# Substitutions in a nanobody designed against a Clostridium LprI family protein

The target was a lysozyme inhibitor LprI family protein from Clostridium.

Target sequence: MDSKISSNNIPHNKNFINSSNKQTSKNSKKAKIFKTKKQSYLNKLNSTETTLNTRLEKKFAGTTLEMRQAAEERYIIWDKHLNQIYSDLKNTLPINAINNLKKEQIKWISNRDKEAQKKSDLFKGGSIMPIQNLMSIGNSTKKRCYELVNKYMD

Starting nanobody, numbered sequentially along the chain: QVQLVESGGGSVQAGGSLRLSCAASGNTSSIRVMGWFRQGPGKEREGVASIMTGSGNTYYTDSVKGRFTISQDNAKNTIYLQMNSLKPEDTAMYFCAGEDDWLLFISSEDDLDYWGRGTQVTVSS

Here is the predicted structure of the unmutated complex.
Amino acid sequence: MDSKISSNNIPHNKNFINSSNKQTSKNSKKAKIFKTKKQSYLNKLNSTETTLNTRLEKKFAGTTLEMRQAAEERYIIWDKHLNQIYSDLKNTLPINAINNLKKEQIKWISNRDKEAQKKSDLFKGGSIMPIQNLMSIGNSTKKRCYELVNKYMD
Amino acid sequence: QVQLVESGGGSVQAGGSLRLSCAASGNTSSIRVMGWFRQGPGKEREGVASIMTGSGNTYYTDSVKGRFTISQDNAKNTIYLQMNSLKPEDTAMYFCAGEDDWLLFISSEDDLDYWGRGTQVTVSS
Repeated sequence: MDSKISSNNIPHNKNFINSSNKQTSKNSKKAKIFKTKKQSYLNKLNSTETTLNTRLEKKFAGTTLEMRQAAEERYIIWDKHLNQIYSDLKNTLPINAINNLKKEQIKWISNRDKEAQKKSDLFKGGSIMPIQNLMSIGNSTKKRCYELVNKYMD
Repeated sequence: QVQLVESGGGSVQAGGSLRLSCAASGNTSSIRVMGWFRQGPGKEREGVASIMTGSGNTYYTDSVKGRFTISQDNAKNTIYLQMNSLKPEDTAMYFCAGEDDWLLFISSEDDLDYWGRGTQVTVSS
């Protein structure tokens, strides 16, 4: 029911470790042990970007087929992150905020696709048109992942 | 943290040439594409030329193909735009731009992580 309290802190190794959990008592240490959901997501997104950049760098310098494959893989991976973030937010936000987020996402998808089309239309009829489109939607989808985490998570 | 500084603008007669330079300073290792966009009198901004800094691949808008050449000097963190056979229609403010993400062509300011103040090119007939 209630919880509290306590005053003591401890974290360790007596058989009763109730810890506590430790506890404890340097309050700044306890704060350092607790990772926020926001920081956990930011760490994951940063790791994803580093991994993708390293793994895909050679393909982005390769043939048009290789560039298209890299751009597609990059978009797919960021889209998976975006879907995970959106699902998590739907499980944690109040209902009014969820309704606002849904409207935001519908509008964001429309704007993302319009901008990608505009950027790729400069290459209409060529093999690089779909590559420019995929790069644009991948960039926007990555940016949106960070925006949702920064705006809505603690 | 990244600064882009353009130079080389000026006035020339139609048929003439100019070479623009853009020096990048600061934490430039993240920049994956650099390029130029321009805005003529009463016109919207448009992309002109881009270079992927890793591969050296270049891309151009149709109106400048065959006349303009973008290049880079990685040792100086500088890109250039050699503009030959200039036309009055090329009169514009030319802006250097850079992007940290993967992109083949910088087409608008929405693509920009970094951009300079611009340099004026005026082509008289």

All structures and outcomes here were predicted rather than measured, and may not reflect real binding.

## Candidate 1: D100N and D101E

When D100N and D101E were applied to the nanobody's CDR3 loop, predicted binding weakened greatly. Position 100 made no steady target contact in either form. E101 kept the aspartate's salt bridges to target R74 and K142, but binder R32, Y59 and L103 each lost packing, suggesting that the longer side chain disturbed the fit.

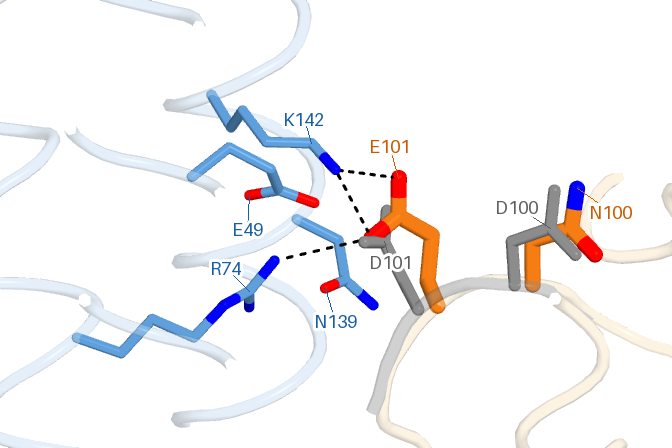
D101E and D100N with target E49, R74, N139 and K142 (old side chains gray, new ones orange, target residues blue). Dashes in these pictures mark polar contacts in a single prediction; the text goes by what most predictions agree on, which may be fewer bonds.

## Candidate 2: D101E and F105L

Introducing D101E and F105L into the starting design gave a steep decline in modelled binding. In CDR3, L105 packed against target L122 and F123 as phenylalanine had, and E101 retained the salt bridges. Target N53, however, lost its contact with binder R32 and its hydrogen bond to binder W102. The recurrence of D101E cast suspicion on glutamate.

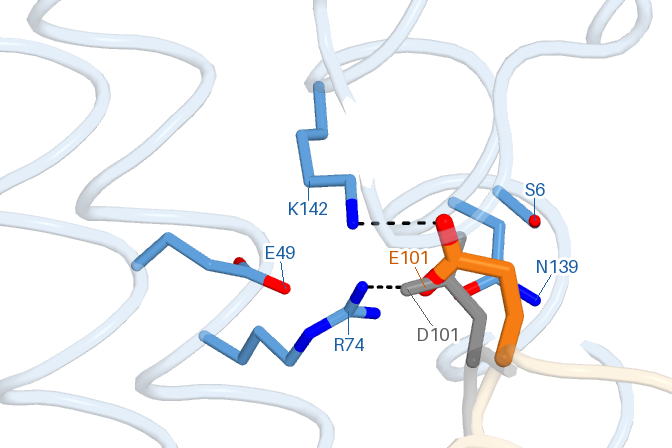
D101E with target E49, R74, N139 and K142.

## Candidate 3: W102E and F105Y

The W102E and F105Y changes were predicted to hurt binding severely, and the nanobody could not be placed reliably. W102 in CDR3 had lain against target E57, F60, R74 and M135. Putting a negative charge on this partly hydrophobic surface was a plausible cause, although the tyrosine's effect could not be separated.

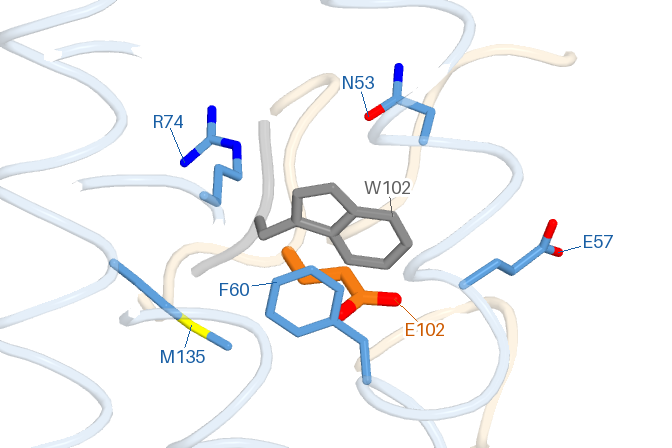
W102E laid onto the earlier pose, with target N53, E57, F60, R74 and M135.

## Candidate 4: E99K and D101P

Checked in silico, E99K with D101P looked like a major downgrade, leaving no dependable binding pose. E99 in CDR3 had made no steady target contact, whereas D101 had paired with target R74 and K142. Proline cannot form those salt bridges and may also have distorted the loop.

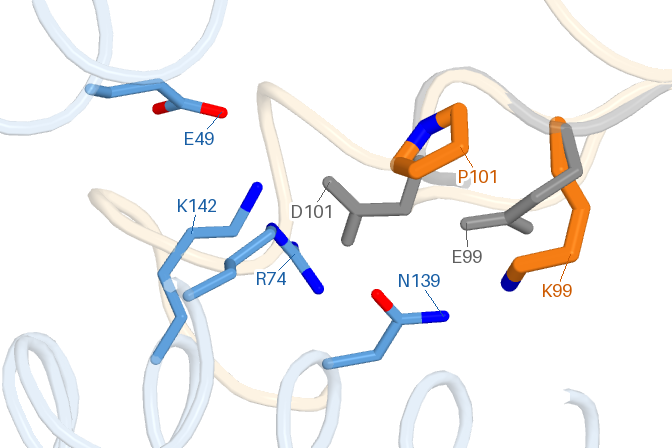
D101P and E99K laid onto the earlier pose, with target E49, R74, N139 and K142.

## Candidate 5: D100N and L112A

Predicted affinity after D100N and L112A was greatly improved, and this candidate replaced the starting design as the running best. Neither CDR3 position touched the target steadily before or after, so contacts did not explain the gain. An effect on loop shape was possible.

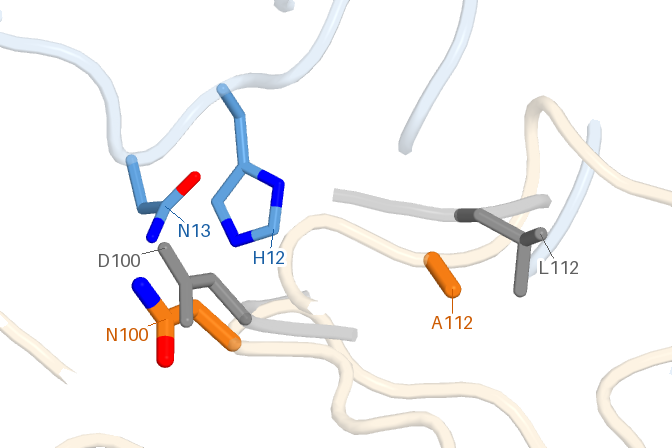
D100N and L112A with target H12 and N13.

## Candidate 6: F105I and D110E

In modelled binding, the F105I and D110E variant was badly impaired. I105 still met target L122 and F123 but lost the backbone hydrogen bond to target Q132, perhaps because isoleucine branches close to the main chain. Further along CDR3, E110 lacked the salt bridge that D110 made with target K119 in the running best. Either loss could have mattered.

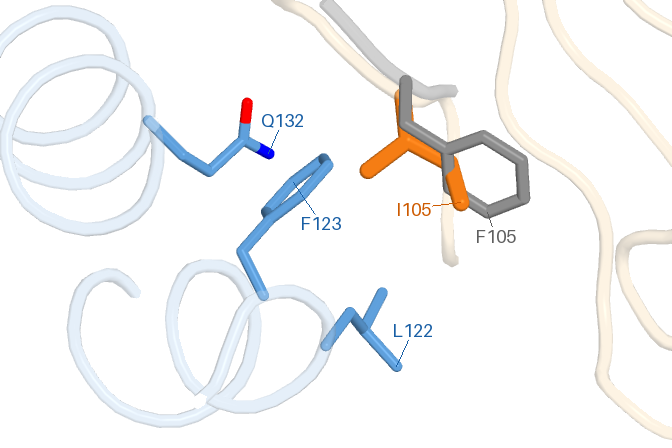
F105I with target L122, F123 and Q132.

## Candidate 7: W102I and S107A

When W102I and S107A were applied, binding was expected to weaken sharply. I102 retained target F60 and M135 but no longer reached N53, E57 or R74, suggesting that a smaller hydrophobic group could not replace the broad indole ring. CDR3 position 107 only grazed the target in either form.

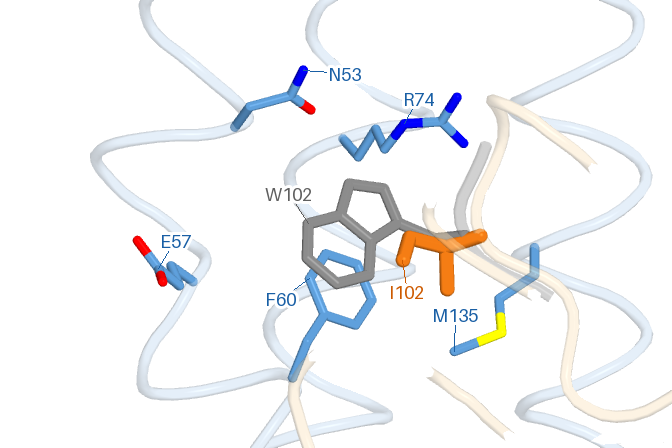
W102I with target N53, E57, F60, R74 and M135.

## Candidate 8: E99S and F105M

Introducing E99S and F105M gave essentially no shift in predicted binding, and neither was kept. Position 99 still had no steady contact. M105 lost target L122 but preserved packing with F123 and the backbone hydrogen bond to Q132. New packing by binder W102, L103 and L104 may have compensated.

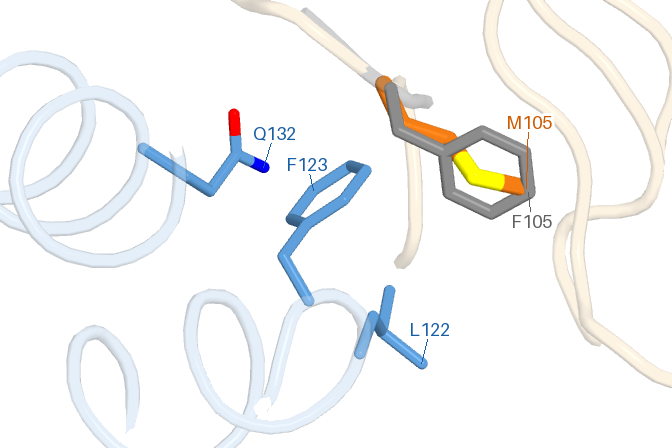
F105M with target L122, F123 and Q132.

## Candidate 9: F105L and I106L

The F105L and I106L changes helped predicted binding, and both joined the running best. L105 gave up target L122 while holding F123 and Q132, and position 106 made no steady contact. Binder W102 exchanged its hydrogen bond to target N53 for packing, and binder L103 gained target M135 and S136. The loop may have settled more snugly, but neither substitution could be credited alone.

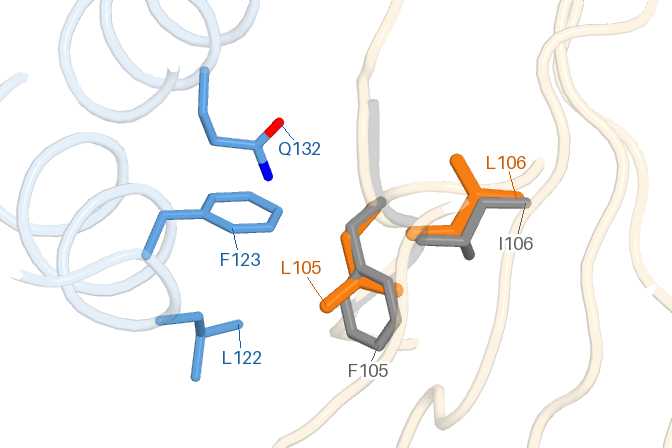
F105L and I106L with target L122, F123 and Q132.

## Candidate 10: D101G and D110E

Checked in silico, D101G with D110E looked like a large downgrade. Glycine only brushed target R74 and N139, and the salt bridges to R74 and K142 disappeared, a likely cost. E110 this time paired with target K119 but also lay near the like-charged target E115.

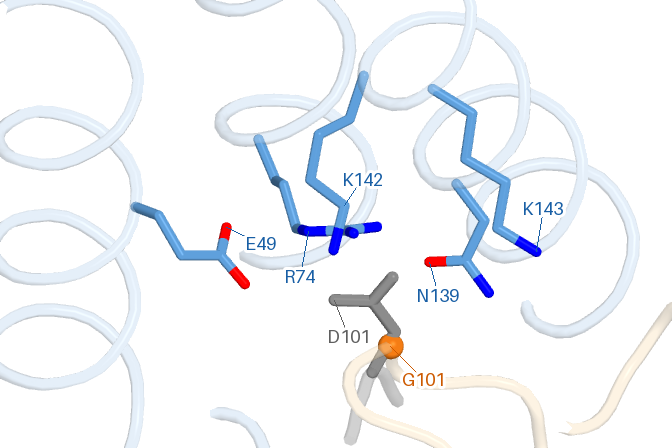
D101G with target E49, R74, N139 and K142.

## Candidate 11: L105F and S108D

Computed affinity after L105F and S108D was about unchanged, so the running best stood. Phenylalanine regained target L122. In CDR3, D108 formed a salt bridge with target K119, which serine had scarcely touched, but it sat near target E115, and binder D110 lost its own bridge to K119. These effects may have cancelled.

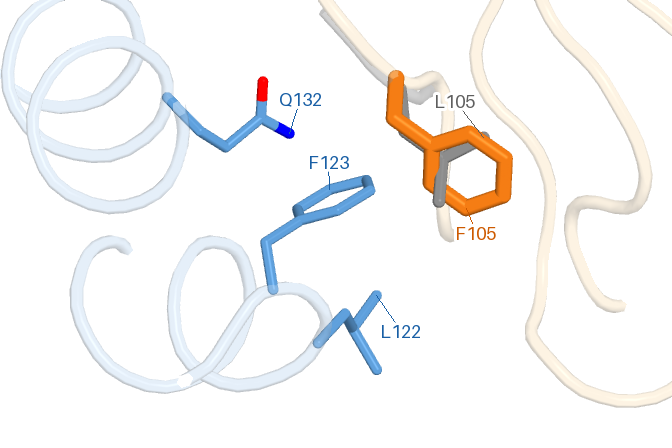
L105F with target L122, F123 and Q132.

## Candidate 12: Y59T and D101E

In predicted binding, the Y59T and D101E variant was strongly impaired. In CDR2, the smaller T59 kept target F123 but lost I128. E101 held the salt bridges but no longer rested against target N139, and binder L103, L104 and D110 also lost contacts. Charge alone again seemed insufficient at 101, although glutamate was never tested by itself.

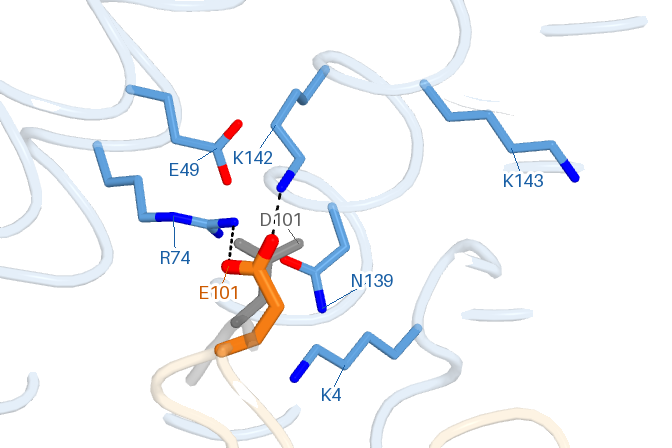
D101E with target E49, R74, N139, K142 and K143.

## Candidate 13: L103T and S107Y

When L103T and S107Y were applied, modelled binding weakened markedly. L103 in CDR3 had packed against target Q132, M135 and S136, whereas the shorter, polar threonine only skimmed the surface. Y107 gained packing with target L122, but binder L105 lost its backbone hydrogen bond to target Q132, consistent with a loosened loop.

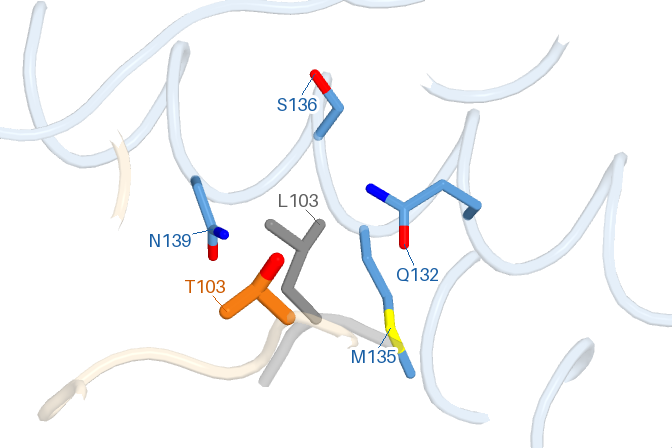
L103T with target Q132, M135, S136 and N139.

## Candidate 14: Y59W and L104T

Introducing Y59W and L104T brought a large decline in predicted binding, with no trustworthy placement of the nanobody. L104 in CDR3 had covered target F123, I128, I131, Q132 and M135, sharing F123 and I128 with binder Y59. Threonine may have underfilled this largely hydrophobic patch, and tryptophan may have crowded it.

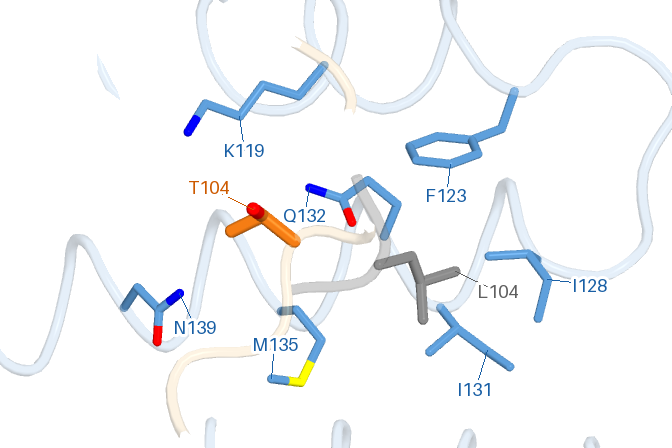
L104T laid onto the earlier pose, with target F123, I128, I131, Q132 and M135.

## Candidate 15: L104M and D110Q

The L104M and D110Q changes were predicted to hurt binding. M104 preserved the leucine's contacts and added target M67, while neutral Q110 lost the salt bridge to target K119. The missing charge was the more evident explanation, though a cost from the flexible methionine could not be excluded.

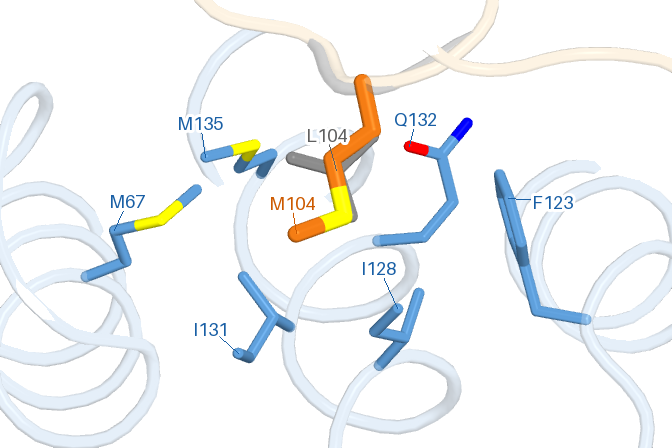
L104M with target M67, F123, I128, I131, Q132 and M135.

## Candidate 16: S55L and W102Y

Checked in silico, S55L with W102Y looked like a severe downgrade. The nanobody shifted, and L55 in CDR2 met target T64 and M67 instead of A61. Y102 kept target F60 and M135 but lost N53, E57 and the backbone hydrogen bond to N139. Either the added bulk at 55 or the smaller ring at 102 could have displaced the binder.

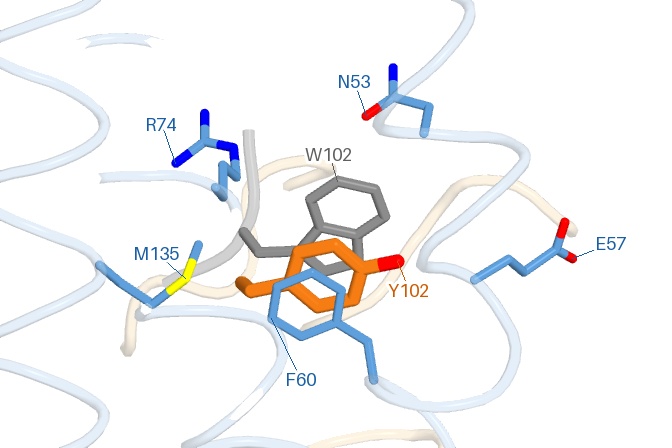
W102Y with target N53, E57, F60, R74 and M135.

## Candidate 17: M52N and W102Y

Predicted affinity after M52N and W102Y was greatly reduced, and no reliable complex emerged. M52 in CDR2 had lightly touched target F60 and M135, against which binder W102 also packed. A polar asparagine together with a smaller ring probably left this hydrophobic surface poorly covered.

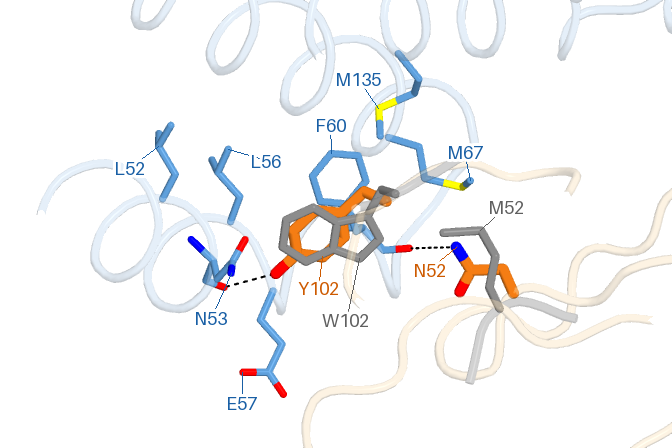
W102Y and M52N laid onto the earlier pose, with target N53, E57, F60, M67 and M135.

## The final design and what the predictions favored

Candidate 9 was the best overall. It carried D100N, F105L, I106L and L112A, had a confidently modelled interface, and was predicted to bind far better than the starting design.

Final sequence: QVQLVESGGGSVQAGGSLRLSCAASGNTSSIRVMGWFRQGPGKEREGVASIMTGSGNTYYTDSVKGRFTISQDNAKNTIYLQMNSLKPEDTAMYFCAGENDWLLLLSSEDDADYWGRGTQVTVSS

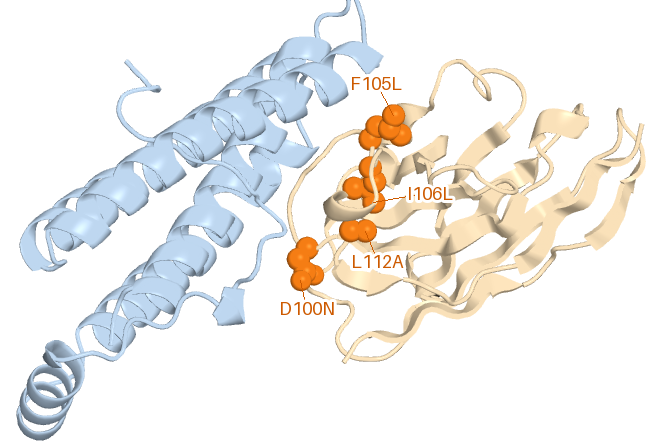
The final complex, with the target pale blue, the binder pale orange and side chains that differ from the start as orange spheres.

Because substitutions came in pairs, preferences at single positions remained inferences. The predictions favored an interface carried by binder residues 101 to 105: a short acidic residue at 101 for target R74 and K142, tryptophan at 102 across target F60 and M135, and leucines at 103 and 104 against the target helix bearing Q132 and M135. Position 105 accepted leucine, phenylalanine or methionine, each able to meet target F123 while keeping the backbone hydrogen bond to Q132. Binder Y59 against target F123 and I128, and binder D110 and D111 facing target K119, supported this core.

The predictions disfavored designs that lengthened or removed the acid at 101, shrank 102, made 103 or 104 polar, placed isoleucine at 105, or neutralized 110. They favored leaving residues 101 to 104 intact, and both gains involved CDR3 positions with no steady target contact.